A phenylalanine on a helix of the target, the surface composition regulator from Escherichia coli O157:H7, lies between a leucine and a methionine in a hydrophobic patch bordered by polar and charged residues. An 81-residue minibinder is modelled against this site, using a helix, two strands and nearby loops.

Target sequence: MDHSLNSLNNFDFLARSFARMHAEGRPVDILAVTGNMDEEHRTWFCARYAWYCQQMMQTRELELEH

Starting binder: SSPRVRRLLRRLAGMVGFVRLWLIVRMRQGEETTTVVIRTEPRRALEYVEFLLRDAEEAPPDRPVILSFRVEPASAAALRQ

Co-folded model of the target and the binder:
Amino acid sequence: MDHSLNSLNNFDFLARSFARMHAEGRPVDILAVTGNMDEEHRTWFCARYAWYCQQMMQTRELELEH
Amino acid sequence: SSPRVRRLLRRLAGMVGFVRLWLIVRMRQGEETTTVVIRTEPRRALEYVEFLLRDAEEAPPDRPVILSFRVEPASAAALRQ
């Protein structure tokens, strides 16, 4: 059950950390990472992970211009 | 490396014959505890642990506190000690 915003904050930290891992070129199996999540949390987590991946890719491109 | 990482490495070394394992991560923010179970293999588990610990150590004060990492074989029979 979604009883607390703090549970989503924990998932947010994980999503960002794994996206950072992906942005550094390390393989991440996101389906394995979400293996015990219910469908609602898995969908939210995967969307958050994808969002962080996109943001970190854009930041890397800006840094490479220097 | 930290004592947590060294202890986890010893567990992973003992599980070298297992292709799959469960990496169990417990975290707390405020009064809430979250448990995530990641089905993975020993090398990938180490990378996940190292990266999560690094991010948690560099995080602002409002980040979750990682309570523990555990590894268990994916086989139910192998979970018996």
């Amino acid at each position: 059950m979604d009883h607390s915003l703090n549970s989503l904050n924990n998932f947010d930290f994980l999503a960002r950390s794994f996206a950072r891992m992906h942005a550094e070129g390390r393989p991440v199996d996101i389906l394995a990472v979400t293996g015990n999540m219910d469908e609602e949390h898995r969908t939210w987590f995967c969307a958050r992970y994808a969002w962080y991946c996109q943001q970190m890719m854009q930041t890397r491109e800006l840094e490479l211009e220097h | 490396s930290s004592p947590r990482v060294r202890r986890l490495l010893r567990r992973l070394a003992g599980m070298v014959g297992f292709v799959r394992l469960w990496l169990i991560v417990r975290m707390r923010q405020g009064e809430e505890t979250t448990t995530v179970v990641i089905r993975t293999e020993p090398r990938r588990a180490l990378e996940y642990v190292e990266f999560l610990l690094r991010d948690a150590e560099e995080a602002p004060p409002d980040r979750p506190v990682i309570l523990s990492f555990r590894v268990e074989p994916a086989s139910a029979a192998a979970l018996r000690q």

All structures and changes in binding described here are computed, and none is measured. Each design edits the reference, the best binder so far, which at first is the starting sequence.

## Design 1: E32D

Problem: Is the E32D variant expected to keep, gain or lose binding to the target?

Solution: It is likely to keep it. The binder's loop glutamate rests against target N6. The shorter aspartate retains that contact and the negative charge, and hydrogen-bonds to target S4 and N6. These bonds bring no clear advantage, so the reference stays.

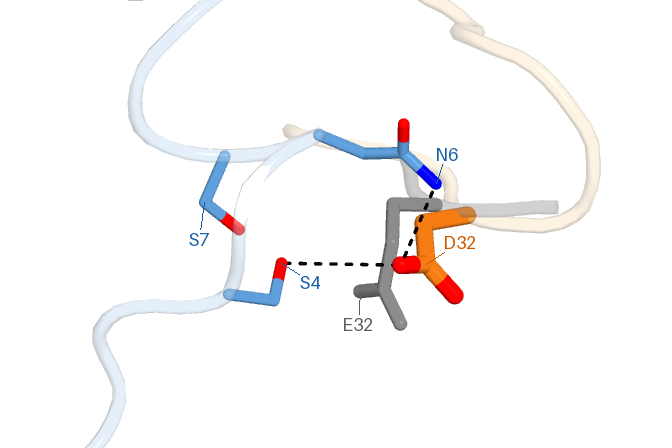
E32D beside target S4, N6 and S7, with the old side chain in gray, the new one in orange and target residues in blue. Each close-up shows one of several predicted models, with close polar atoms joined by dashes; only those that persist from model to model count as bonds in the text.

## Design 2: E47A

Problem: Is predicted binding preserved in the E47A variant?

Solution: Yes, it is essentially preserved. This glutamate, on the binder's second helix, only grazes target M21 and R26, and alanine still grazes M21. The long acidic side chain appears to contribute little. The edit is not carried forward.

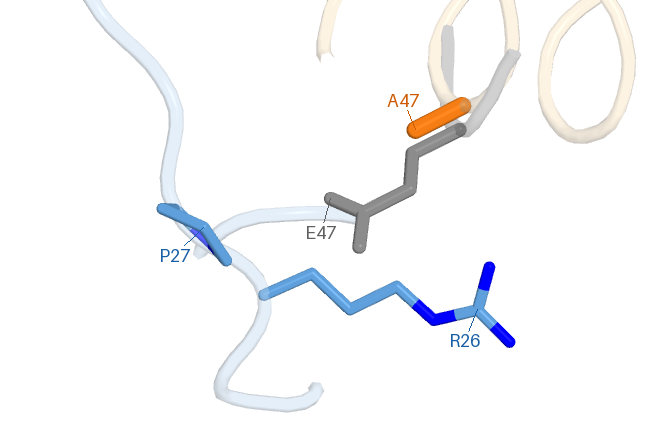
E47A with target R26 and P27.

## Design 3: R43E

Problem: Does R43E hurt the binder's predicted binding?

Solution: Yes, slightly. The edit reverses a charge on the second helix, but neither arginine nor glutamate makes a lasting contact with the target. Direct contacts do not explain the small loss, and the binder keeps R43.

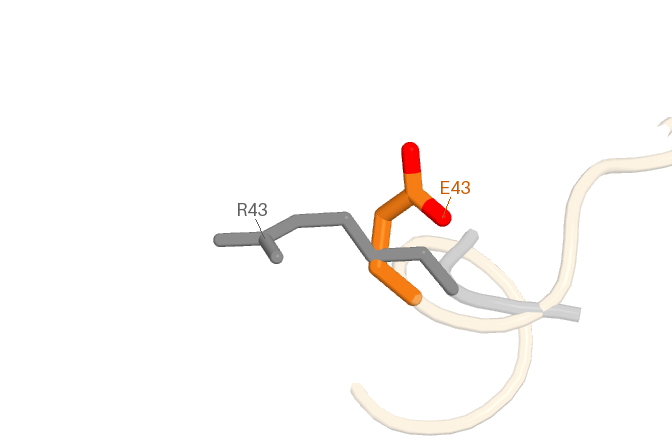
R43E, with no target residue near enough to draw.

## Design 4: G30N

Problem: Is the target expected to be bound less tightly after G30N?

Solution: No, about equally tightly. Asparagine adds a polar side chain to a binder loop and, like glycine, finds no stable partner on the target. Neighbouring binder Q29 gains hydrogen bonds to the backbone of target N9 and N10, while other contacts lapse. The reference is unchanged.

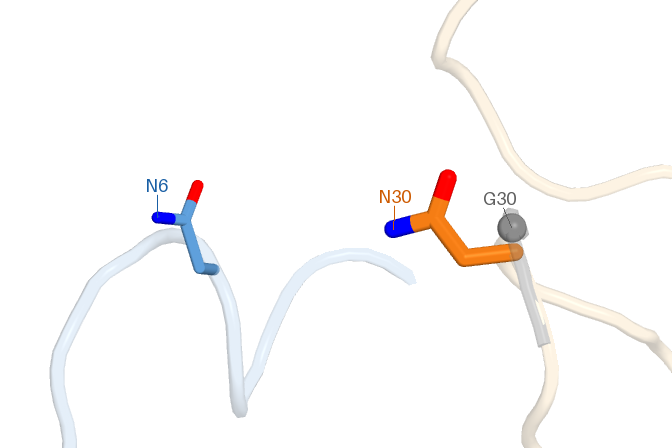
G30N near target N6.

## Design 5: I38G

Problem: Should we expect the I38G variant to keep, gain or lose binding?

Solution: It is likely to lose binding. Isoleucine on the binder's second strand packs against target V33, whereas glycine only brushes target A32, V33 and G35. Removing the side chain probably leaves hydrophobic surface uncovered and may also loosen the strand. Isoleucine stays.

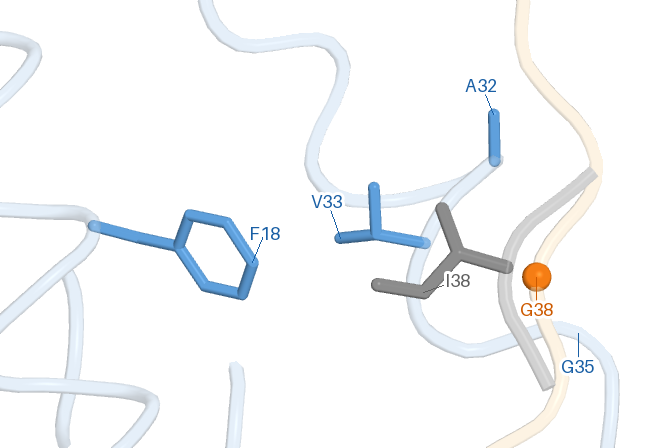
I38G among target F18, A32, V33 and G35.

## Design 6: D55Q

Problem: Does the D55Q variant preserve binding in the prediction?

Solution: Predicted binding is preserved and improved. Aspartate on the second helix lies against target F13 and S17, hydrogen-bonds to S17 and forms a salt bridge with target R20. Glutamine keeps the packing but makes neither polar link in this model.

A neutral amide may be cheaper than a carboxylate to shield from water beside an aromatic ring, enough to outweigh the salt bridge. The D55Q design becomes the reference.

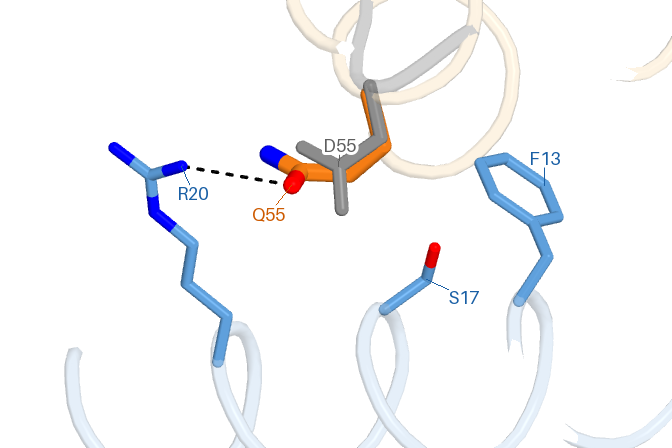
D55Q with target F13, S17 and R20.

## Design 7: I38Y

Problem: Is I38Y predicted to hurt binding?

Solution: Yes, severely. In the reference, binder I38 fits against target A32 and V33. The tyrosine variant cannot be placed reliably on the target, so its contacts are unknown. A plausible reading is that the large, rigid ring does not fit a space suited to isoleucine. The edit is dropped.

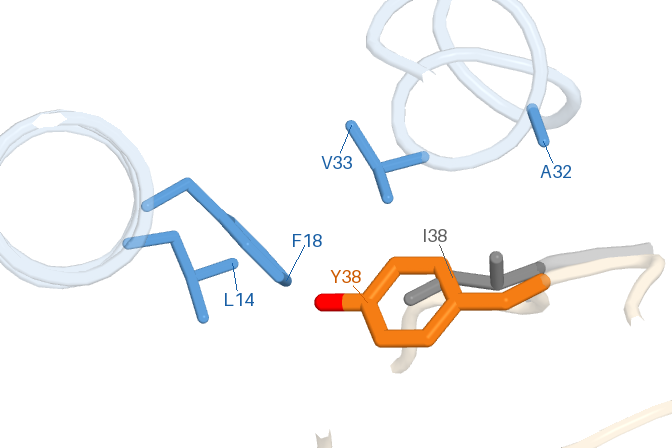
I38Y among target L14, F18, A32 and V33.

## Design 8: Q55I

Problem: Will the modelled binder hold the target less tightly after Q55I?

Solution: Yes, weaker binding is predicted. Isoleucine touches target F13 and S17, as glutamine does, and also meets target R20. A purely hydrocarbon side chain may be a poor neighbour for serine and arginine, and branching close to the backbone is less favorable in a helix. Glutamine stays.

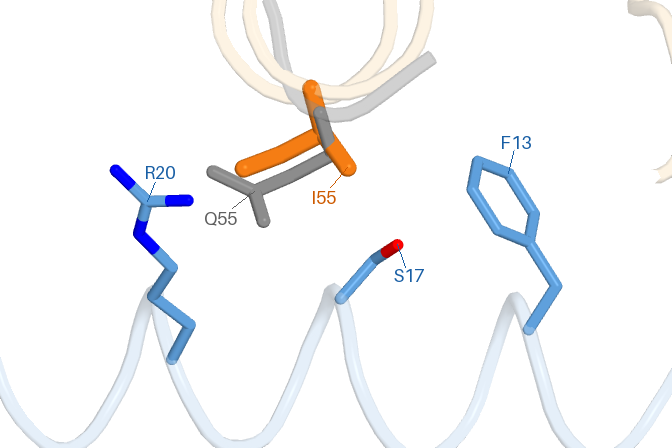
Q55I with target F13, S17 and R20.

## Design 9: Y48L

Problem: Is binding likely to be kept, gained or lost with Y48L?

Solution: It is likely to be kept. Tyrosine on the second helix packs against target F18 and M21 and hydrogen-bonds to the backbone of target D29. Leucine retains only the M21 contact. This suggests that a medium-sized hydrophobic side chain can serve without the ring or its hydroxyl. With no clear gain, the reference keeps tyrosine.

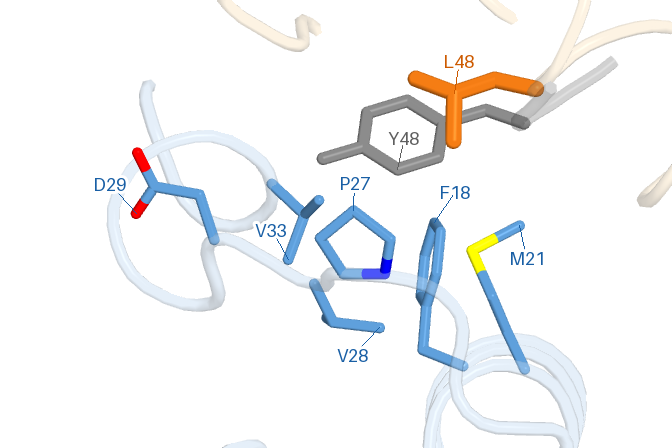
Y48L with target F18, M21, P27, V28, D29 and V33.

## Design 10: R39W

Problem: Is computed binding preserved after R39W?

Solution: Yes, it is about the same. Arginine on the second strand makes only glancing contact with target A32, and tryptophan does no more. A large aromatic surface seems to offer little where it has almost nothing to rest on. The reference stays.

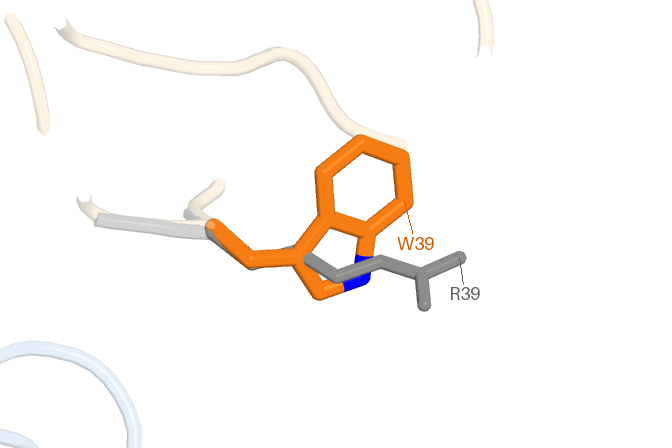
R39W, with no target residue close enough to be shown.

## Design 11: Y48A

Problem: Does Y48A harm binding in the model?

Solution: Yes, predicted binding falls sharply. Binder Y48 reaches target F18, M21 and the backbone of D29, but the alanine variant yields no trustworthy arrangement of the complex to compare. Since leucine is tolerated here, the likely cause is the loss of hydrophobic bulk, more than the loss of a hydrogen bond. Tyrosine is retained.

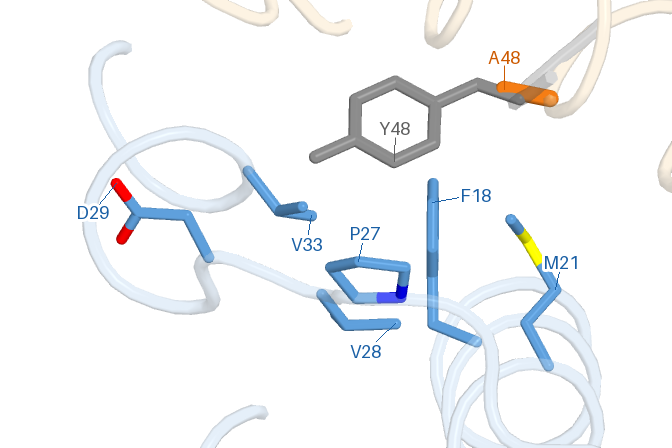
Y48A with target F18, M21, P27, V28, D29 and V33.

## Design 12: E58D

Problem: Is a looser hold on the target expected after E58D?

Solution: No, about the same hold is expected. The edit shortens an acidic side chain on the second helix, and neither version engages the target consistently. That fits a position with little direct part in the interface. The reference is unchanged.

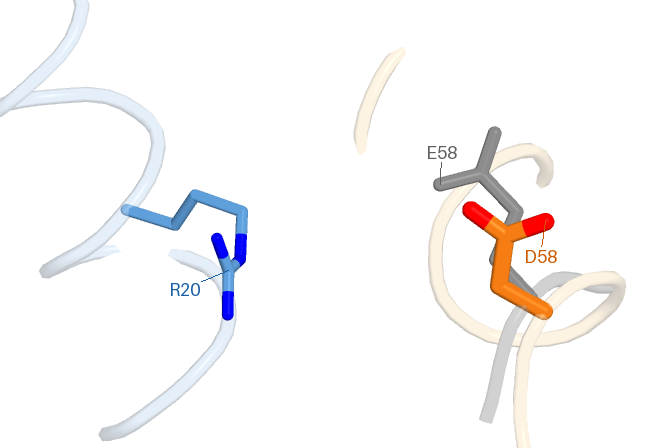
E58D near target R20.

## Design 13: E47I

Problem: Would the E47I variant be predicted to keep, gain or lose binding?

Solution: It is likely to lose a little. Glutamate skims target M21 and P27, while isoleucine skims M21 and R26 without packing firmly. Alanine is tolerated here, so losing the charge is probably not the cause. Isoleucine's branched shape may suit this helical position less well. Glutamate stays.

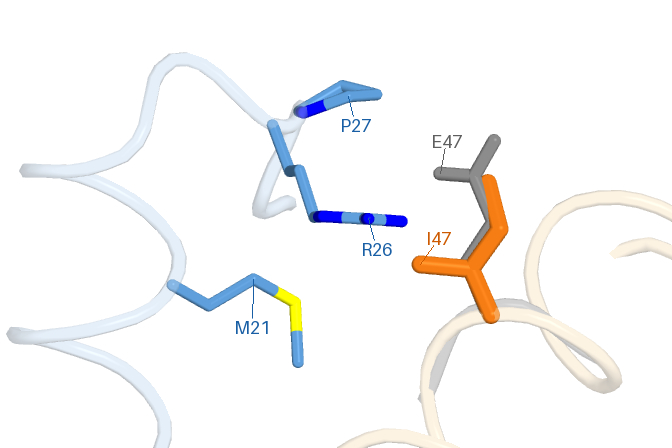
E47I beside target M21, R26 and P27.

## Design 14: R28L

Problem: Is binding to the target predicted to be preserved with R28L?

Solution: Yes, and it is predicted to improve. Arginine and leucine at this loop position both just brush target N10, so their own contacts do not explain the gain. Elsewhere, binder M27 gains a backbone hydrogen bond to target N10, binder Q29 meets target N6 and binder V36 meets target M37, while binder P64 leaves target F13.

The effect may be indirect, through the way the loop settles. R28L joins D55Q in the reference.

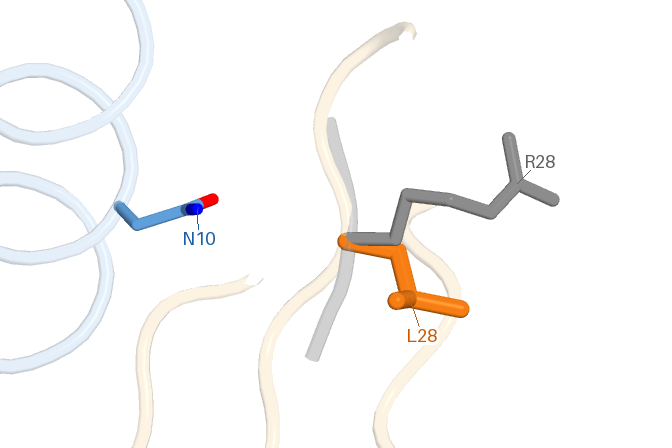
R28L beside target N10.

## Design 15: F51W

Problem: Does F51W hurt predicted binding?

Solution: No, it helps. Phenylalanine on the second helix sits against target R20, M21, E24 and R26. Tryptophan keeps these partners and adds a hydrogen bond to the backbone of target S17. Its broad ring can cover methionine and the hydrocarbon stems of charged side chains while offering an NH donor, which probably accounts for the gain.

Contacts on the first strand shift too, with binder V25 taking over packing against target N10 and L14 from binder M27. F51W is carried into the reference.

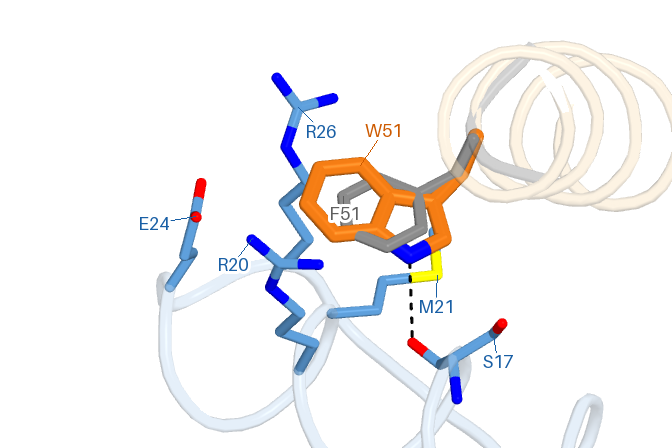
F51W among target S17, R20, M21, E24 and R26.

## Design 16: Q55Y

Problem: In the prediction, will the target be bound less tightly after Q55Y?

Solution: Yes, less tight binding is expected. In the current reference, glutamine packs against target F13 and S17 and hydrogen-bonds to target R20. Tyrosine touches all of these plus target R16, and its hydrogen bond goes to R16 instead. Binder V25 also loses its contacts with target N10 and L14. The bulky ring may disturb how the binder sits, despite reaching more of the target. Glutamine stays.

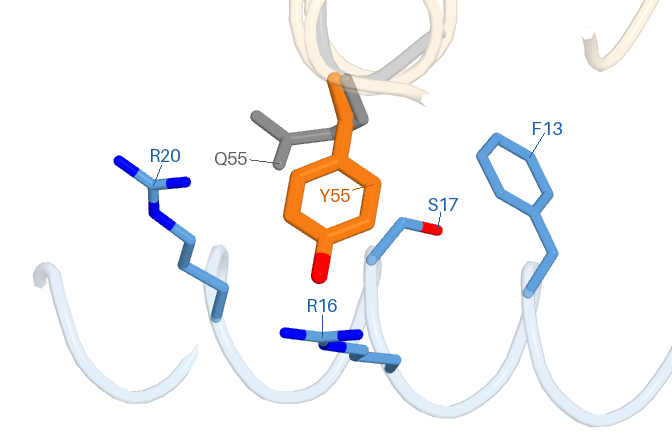
Q55Y with target F13, R16, S17 and R20.

## Design 17: L52I

Problem: Is the L52I variant expected to keep, gain or lose binding?

Solution: It is likely to keep it. Leucine on the second helix covers target L14 and F18. Isoleucine covers both and reaches target F13 as well, although binder V37 loses its backbone hydrogen bond to target N36. The patch appears to accept either hydrophobic shape. The reference keeps leucine.

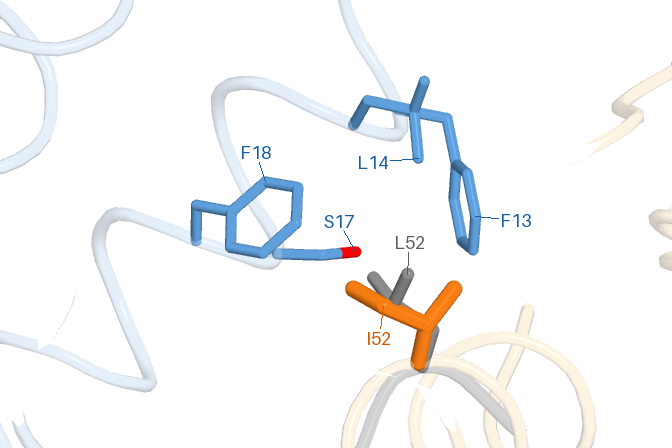
L52I with target F13, L14, S17 and F18.

## Design 18: R39Y

Problem: Is modelled binding preserved in the R39Y variant?

Solution: Yes, with little change. Arginine grazes target A32, and tyrosine only lightly touches A32 and N36. As with tryptophan, the ring finds no substantial packing, which suggests that this strand position lies at the margin of the interface. The edit is not kept.

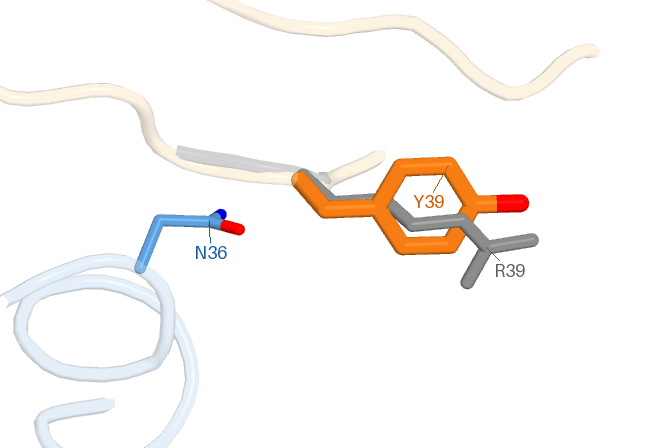
R39Y near target N36.

## Design 19: E31Y

Problem: Is E31Y expected to hurt binding?

Solution: Yes, by a large margin. Both glutamate and tyrosine in this binder loop scarcely reach target N6, so local contacts do not explain the loss. Further away, binder V25 loses its packing against target N10 and L14 and its backbone hydrogen bond to N10. Binder T35 and V37 gain backbone hydrogen bonds to target N36 and G35, respectively. The strands may sit less favorably, but the V25 contacts also vanish with R39Y at no clear cost. Glutamate stays.

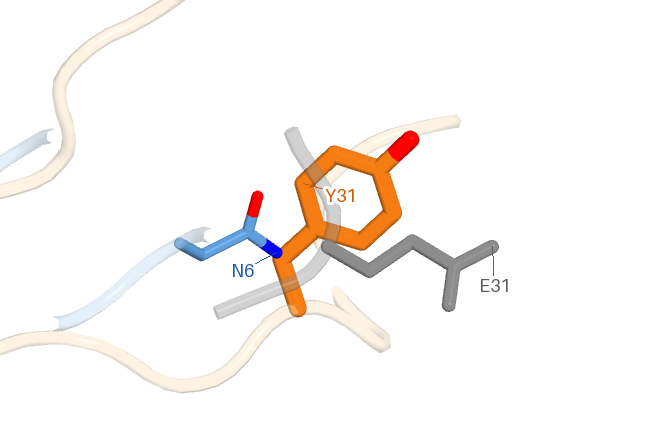
E31Y near target N6.

## The resulting binder

The best design overall is R28L/F51W/D55Q. It is predicted to bind far better than the starting binder, and its interface is modelled with confidence.

Final sequence: SSPRVRRLLRRLAGMVGFVRLWLIVRMLQGEETTTVVIRTEPRRALEYVEWLLRQAEEAPPDRPVILSFRVEPASAAALRQ

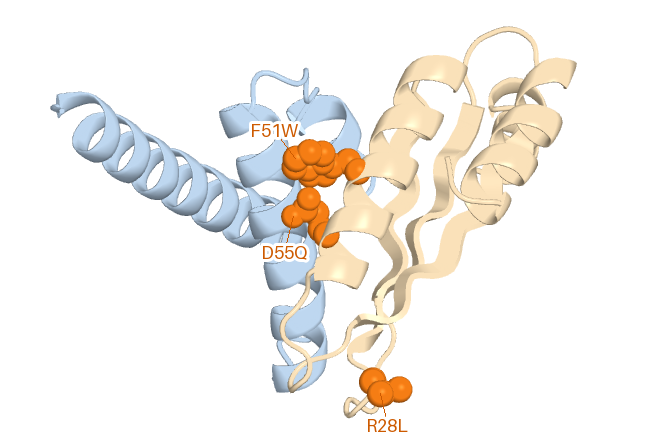
The whole final complex, with the target in pale blue, the binder in pale orange and the side chains changed by R28L/F51W/D55Q as orange spheres.

## What this target wants from a binder

The predictions favor a helix that covers target L14, F18 and M21 with substantial hydrophobic side chains: tyrosine or leucine at binder position 48, and leucine or isoleucine at 52. At the edge of that patch, they favor residues that can both pack and hydrogen-bond. Tryptophan at binder position 51 bonds to the backbone of target S17. Neutral, flexible glutamine at 55 lies against target F13 and S17, and bonds to R20 in the final model.

The strands carry much of the remaining interface. Binder I38 fits against target A32 and V33, and binder V36 against target L14 and M37. Binder V25, M27 and T34 hydrogen-bond to target N10, and binder V37 to target N36. Of these strand positions, only 38 is tested by an edit. In the binder's loop, leucine is favored over arginine at 28, probably for indirect reasons.

The predictions argue against alanine at binder position 48, glycine or tyrosine at 38, tyrosine at 31, and aspartate, isoleucine or tyrosine at 55. R43E and E47I carry slight penalties. The edits tried at binder positions 30, 32, 39 and 58 make little difference, and an added contact alone is no assurance of better predicted binding.